# Substitutions at the interface between a minibinder and ureidoglycolate hydrolase

The surface that this minibinder covers on bacterial ureidoglycolate hydrolase centres on the target's largely hydrophobic C-terminal strand and extends to its N-terminal segment. The 69-residue binder pairs its first and third strands with the C-terminal strand through backbone hydrogen bonds. All structures and binding effects described here are computed rather than measured.

Target sequence: MIKIKLLNKKEFEKYGTIIEPQDKNKIFDVICKEEEKVGWRIGYLVMSPQEVSTIEAHPNSQETFEPVKGTSVIIVAEPHKPQNIEAFLLDKPVCLKKGVWHGILVLSETAEIKITENFEVESIYYNLEKPLNIYIGILER

Starting design, the first running best: MSEDYEGAVKLTPEELRKLVKEYKEGKKPGIFRWPDGREVPISEVDEEELEKALENYENYEMILSLVPV

Here is the predicted structure of the unmutated complex.
Amino acid sequence: MIKIKLLNKKEFEKYGTIIEPQDKNKIFDVICKEEEKVGWRIGYLVMSPQEVSTIEAHPNSQETFEPVKGTSVIIVAEPHKPQNIEAFLLDKPVCLKKGVWHGILVLSETAEIKITENFEVESIYYNLEKPLNIYIGILER
Amino acid sequence: MSEDYEGAVKLTPEELRKLVKEYKEGKKPGIFRWPDGREVPISEVDEEELEKALENYENYEMILSLVPV
């Protein structure tokens, strides 16, 4: 069982950056950037609830996930430990580090996520031993 | 020893009702655990039994997680 957590800097920083104000004194702040002179693209993801059997990673590019509509969960793992999955409610935009394993699960009827990444992206894949599904528990205090 | 659910996303009764209804209507994948430890597909949750459990919601934590199937 994998807890779904709220996004927080301490637990998420090994996977990437939460795109939110970092300095209260700045109206504009660069939160993530790609210093290589590469093209970029913006994709739009529309998903419905389904189990996750496969996660992916991009060894040479970063990727942002900006929630637009609905409720979704991002799962992530460090590049060398794809089996060590953590889960976060995707209630804020995030930018993933190069090589971080990731996947999306949807809680609402649909979820819509805006994605920014390099124009050309290499992908590698990891098949989970068992698919991951949503779990709702009523537990005694 | 109780399970450690510190830091997990928690649902309100209203959020739980909405999710159960949506899952039943869409036959979506997912698992539901009752306070007595029974696990059923979310789509098979008895809504009358759910409302009865929610009358005592102050004694419960309604936790959202992922599980291998």

## 1. Position 65

Once glycine is introduced in place of Ser65, the predicted interaction strengthens, and this mutant becomes the running best. Serine, in the binder's third strand, lies against target Met1 and Tyr135; glycine keeps only the backbone hydrogen bonding to Tyr135. Some packing is lost elsewhere, but binder Ile63 now reaches target Met1 and Gly137, and binder Tyr23 bonds to the backbone of target Val106. Removing the side chain may let the chains settle closer.

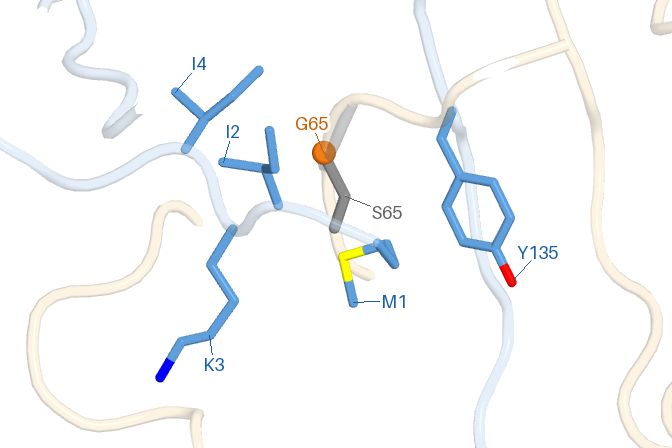
Glycine in place of Ser65 near target Met1 and Tyr135, with the old side chain gray, the new residue orange and target residues blue. These views use one predicted model apiece and draw its polar contacts as dashes; the text follows the consensus of the predictions, so the two can differ.

## 2. Position 69

Alanine in place of Val69 has essentially no predicted effect, so the running best stands. This terminal residue keeps its backbone bond to target Pro131 while its packing moves from target Asn133 to Pro131, suggesting that its backbone matters more than its side chain.

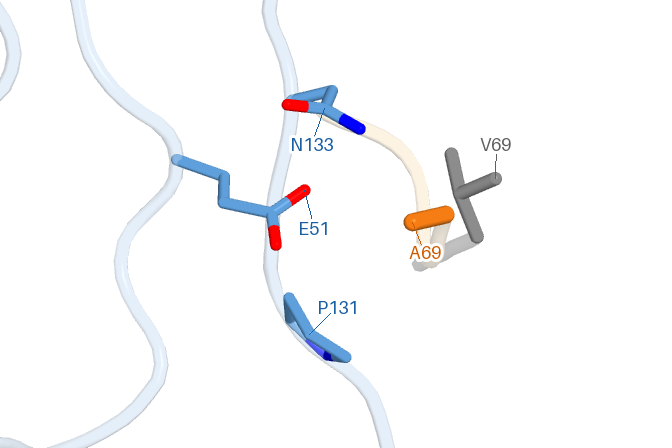
Alanine in place of Val69, with target Pro131 and Asn133.

## 3. Positions 28 and 64

It would seem that glutamate in place of Lys28, with phenylalanine in place of Leu64, leaves predicted affinity lower; neither is kept. Loop residue 28 still touches target Pro49, and the phenylalanine adds target Ile134 and Ile136 to the leucine's contacts. These gains do not explain the decline, which could reflect either crowding by the ring or the charge reversal.

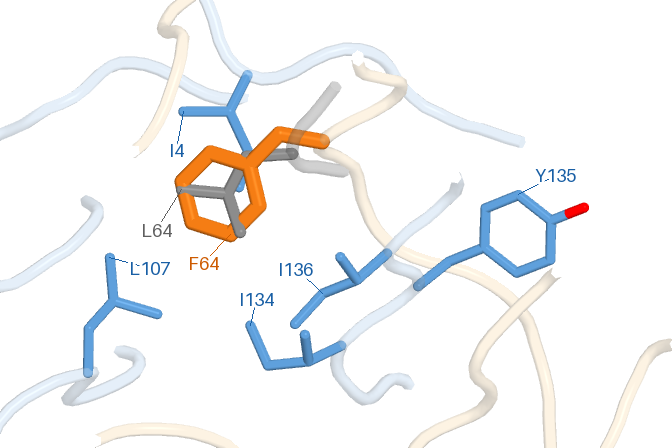
Phenylalanine in place of Leu64, with target Ile4, Leu107, Ile134 and Ile136.

## 4. Position 31

With aspartate in place of Ile31, the modelled interaction weakens sharply, and the mutant is discarded. This first-strand residue retains its backbone bonds to target Ile134 and Ile136 but no longer rests against target Tyr135, which also loses its hydrogen bond to binder Glu39. A carboxylate probably pays heavily for shedding water in this nonpolar setting.

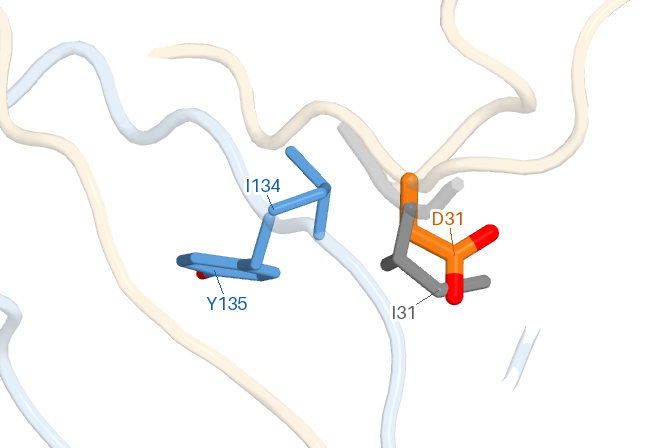
Aspartate in place of Ile31, with target Ile134 and Tyr135.

## 5. Position 61

Tyrosine in place of Glu61 is predicted to be roughly neutral and is not adopted. Both residues pair with the backbone of target Leu139 and lie against target Arg141, so the ring apparently does much the same job as the glutamate.

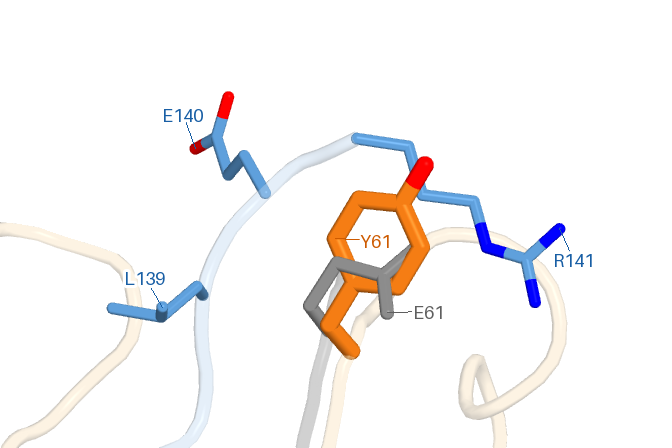
Tyrosine in place of Glu61, with target Leu139 and Arg141.

## 6. Positions 9 and 66

Glycine in place of Val9, with histidine in place of Leu66, appears to leave computed affinity far lower, and both are dropped. Binder Val9, in a loop, bonds to the backbone of target Ile4 and contacts target Ile4, Lys5, Leu6 and Leu89; glycine only grazes Ile4. Histidine abandons the leucine's hydrophobic site among target Ile4, Ala87, Leu105 and Ile134 for target Lys130 and Leu132, and the binder shifts position. Either loss could be responsible.

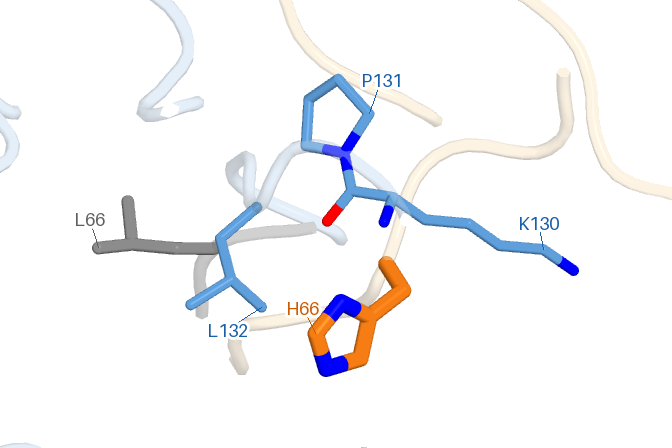
Histidine in place of Leu66 near target Lys130 and Leu132, with the old binder overlaid on the new pose.

## 7. Position 63

Once leucine stands in place of Ile63, the predicted interaction weakens, so isoleucine stays. Leucine preserves contact with target Met1 and Leu139 and the backbone bond to target Gly137, but no longer fits against that glycine. Isoleucine's branch near the backbone may suit both this spot and the strand conformation better.

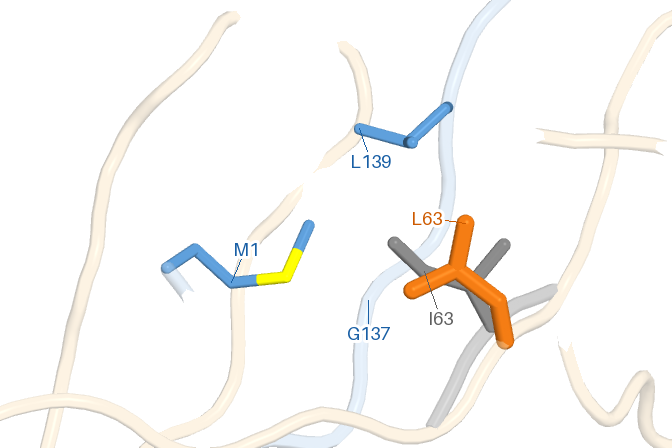
Leucine in place of Ile63, with target Met1, Gly137 and Leu139.

## 8. Positions 9 and 66

Leucine in place of Val9, with threonine in place of Leu66, is strongly unfavorable in the prediction and is set aside. Both keep their backbone pairing, but residue 9 loses target Lys5 and Leu89, and residue 66 loses target Ile4, Ala87 and Ile134. Threonine gains packing with target Ile2 and a hydrogen bond to the backbone of target Asn133, apparently too little to compensate.

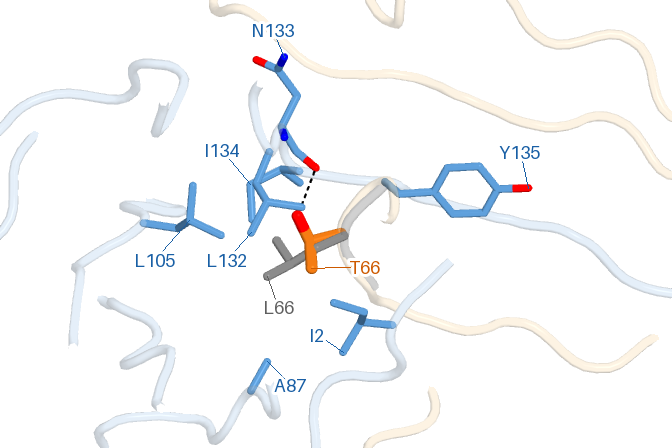
Threonine in place of Leu66, with target Ile2, Leu105 and Asn133.

## 9. Positions 58 and 60

It would seem that arginine in place of Glu58, with phenylalanine in place of Tyr60, leaves predicted affinity about where it was; the running best is unchanged. A hydrogen bond to target Arg141 passes from the backbone of binder residue 58 to that of residue 60. Either ring covers target Ile138, Leu139 and Glu140, so the hydroxyl looks dispensable.

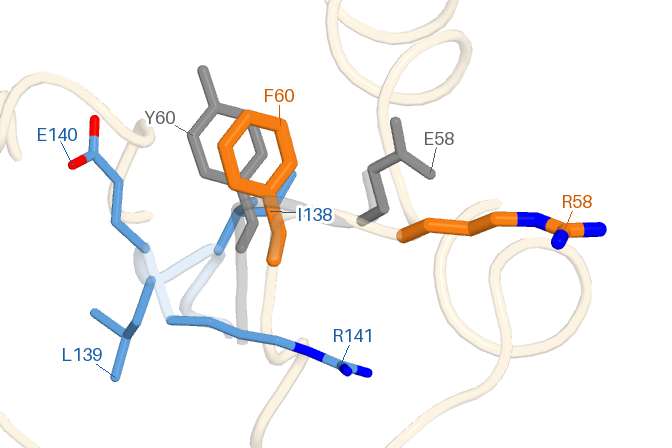
Arginine in place of Glu58 and phenylalanine in place of Tyr60, with target Ile138 through Arg141.

## 10. Positions 4 and 19

With tyrosine in place of Asp4 and phenylalanine in place of Leu19, the computed interaction weakens, and neither is retained. The aspartate has no stable contact in the running best, whereas tyrosine reaches target Met1 and Leu139. In the first helix, phenylalanine keeps target Ile136 and adds target Leu107. However, binder Ile63 loses target Met1 and binder Tyr23 loses its bond to target Val106, so the larger rings may displace useful neighbours.

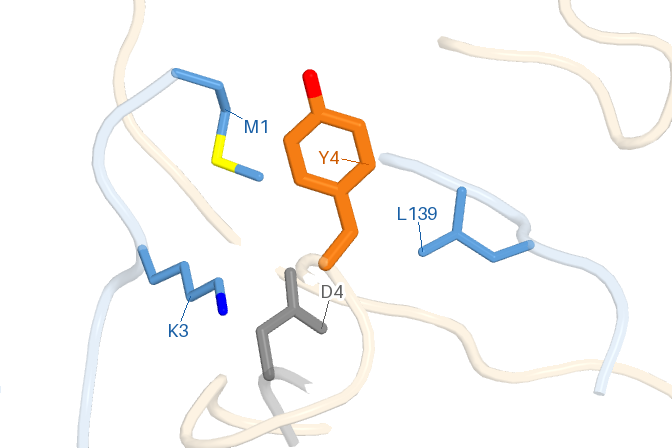
Tyrosine in place of Asp4 near target Met1, Lys3 and Leu139, with the old binder overlaid on the new pose.

## 11. Positions 53 and 61

Threonine in place of Ala53, with aspartate in place of Glu61, is predicted to be favorable, and both enter the running best. Alanine, in the second helix, makes no lasting contact, whereas threonine meets target Ile138, as binder Met62 now does. The shorter acid keeps its backbone bond to target Leu139 and forms a salt bridge with target Arg141 that the previous running best lacks. Either the packing or the charge pairing could account for the gain.

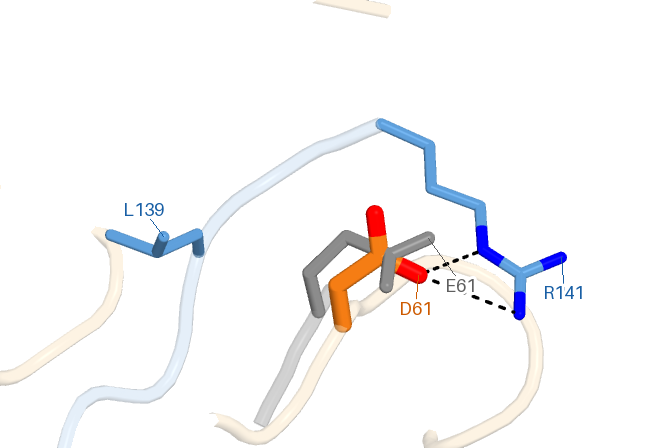
Aspartate in place of Glu61, with target Leu139 and Arg141.

## 12. Positions 16 and 33

Tyrosine in place of Leu16, with valine in place of Arg33, seems to leave modelled affinity much lower, and the mutant is dropped. Tyrosine keeps the first helix's contacts with target Ile136 and Ile138 and adds target Gly137. Valine maintains the strand pairing but falls short of target Leu139, while target Tyr135 loses packing with binder Ile31 and its bond to binder Glu39. Lost reach at 33 and excess bulk at 16 are both plausible causes.

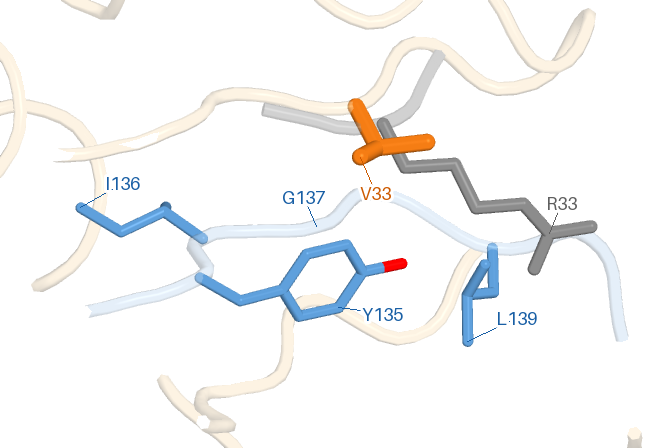
Valine in place of Arg33, with target Tyr135 and Leu139.

## 13. Position 68

Once serine is introduced in place of Pro68, the predicted interaction persists essentially unaltered, and proline stays. Serine keeps target Lys130 but loses target Leu132. The hydrogen bond from binder Glu39 to target Tyr135 also disappears, suggesting that neither lost contact is critical.

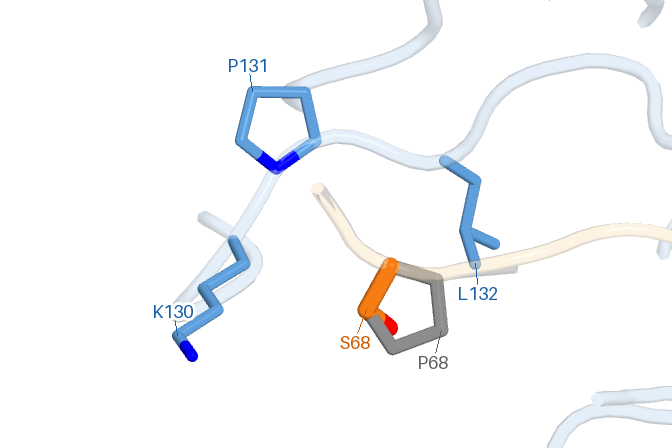
Serine in place of Pro68, with target Lys130 and Leu132.

## 14. Positions 6 and 33

Tyrosine in place of both Glu6 and Arg33 is computed to be strongly unfavorable and is not carried forward. Loop residue 6 gives up only a marginal contact with target Lys3. Binder Tyr33 retains the arginine's backbone bonds and its contacts with target Tyr135 and Leu139. Although binder Glu39 again loses its hydrogen bond, the contacts do not explain so large a decline.

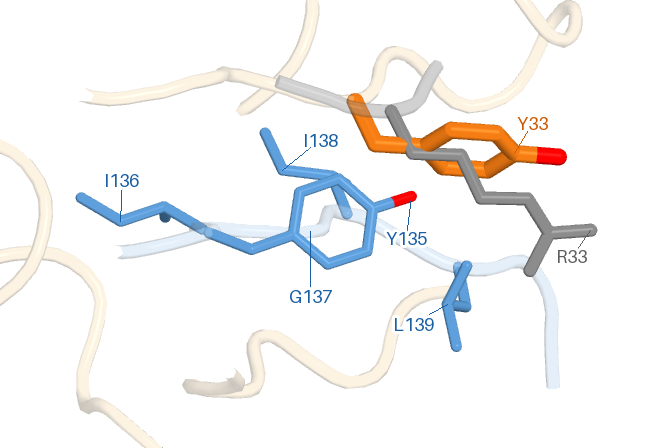
Tyrosine in place of Arg33, with target Tyr135 through Leu139.

## 15. Position 65

It would seem that lysine in place of Gly65 leaves predicted affinity lower, so glycine remains. Like the original serine, lysine presses against target Met1 and Tyr135, and here binder Leu64 loses its backbone bond to target Ile4. Both side chains fare worse than glycine, which suggests that there is little room here.

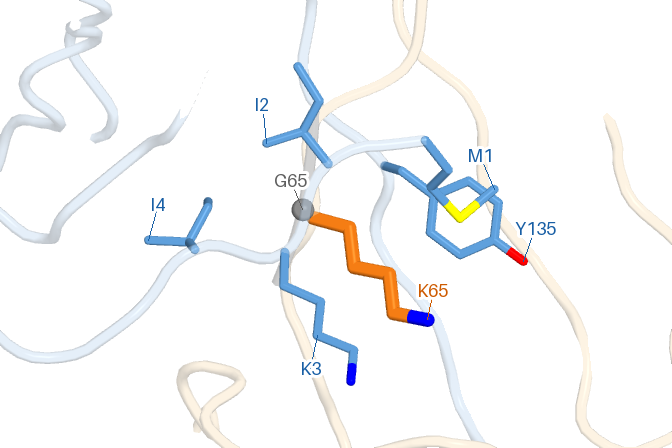
Lysine in place of Gly65, with target Met1, Ile4 and Tyr135.

## 16. Positions 33 and 50

With threonine in place of Arg33 and phenylalanine in place of Leu50, the modelled interaction weakens greatly, and both are discarded. Phenylalanine turns a glancing contact with target Ile138 into a steady one, but threonine loses target Leu139, and binder Ile63 loses its packing against target Gly137. Every mutant lacking Arg33 fares far worse, which implicates the arginine, although each carries a second substitution.

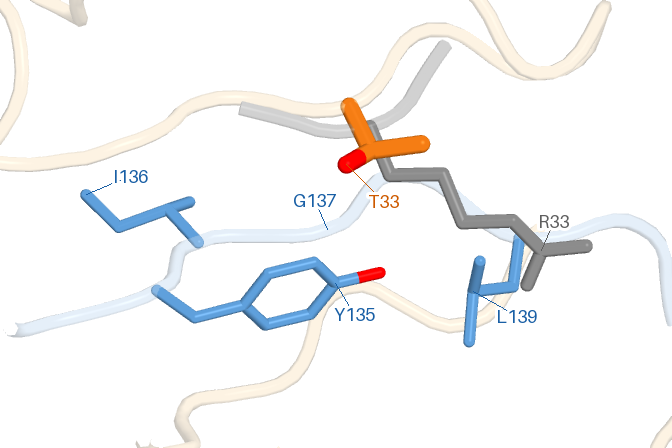
Threonine in place of Arg33, with target Tyr135 and Leu139.

## 17. Positions 22 and 28

Leucine in place of Glu22, with tyrosine in place of Lys28, is favorable in the prediction and gives the new running best. The glutamate has no persistent contact, whereas leucine extends from the first helix to target loop residues Ser108 and Glu109. Tyrosine, like lysine, lies against target Pro49, now joined by binder Tyr23, and binder Leu19 regains target Leu107. Broader packing may help, as may removing a negative charge near target Glu109, but neither substitution is tested alone.

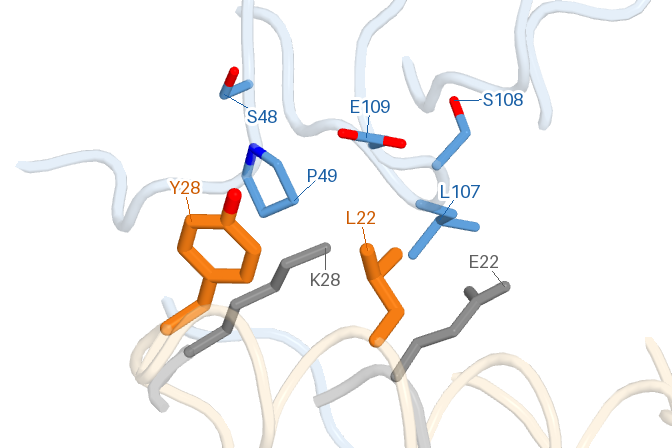
Leucine in place of Glu22 and tyrosine in place of Lys28, with target Pro49, Ser108 and Glu109.

## The resulting design and the target's preferences

The best design overall is mutant 17, which carries Leu22, Tyr28, Thr53, Asp61 and Gly65. It is predicted to bind far better than the starting design, and its interface is modelled with confidence.

Final sequence: MSEDYEGAVKLTPEELRKLVKLYKEGKYPGIFRWPDGREVPISEVDEEELEKTLENYENYDMILGLVPV

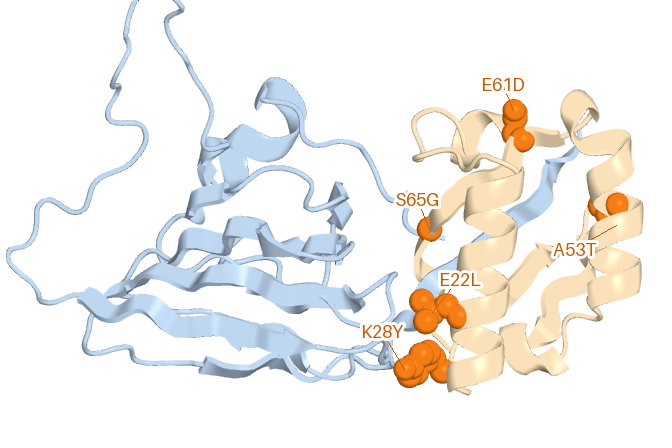
The final complex, with the target pale blue, the binder pale orange and side chains that differ from the start as orange spheres.

The predictions favor a binder whose residues 31, 33 and 61 to 67 pair with the target's terminal segments and cover their hydrophobic side chains. Single substitutions support isoleucine at binder positions 31 and 63 and glycine at 65. Paired substitutions point, less directly, to valine at 9, arginine at 33 and leucine at 66. Around this core, they favor threonine at 53 together with aspartate at 61, and leucine at 22 together with tyrosine at 28, while positions 68 and 69 tolerate the small residues tried.

The predictions disfavor a carboxylate at 31, a side chain at 65 and, more tentatively, polar residues at 66 or aromatic rings in place of the leucines at 16, 19 and 64. On this surface, a close fit appears to matter more than added bulk.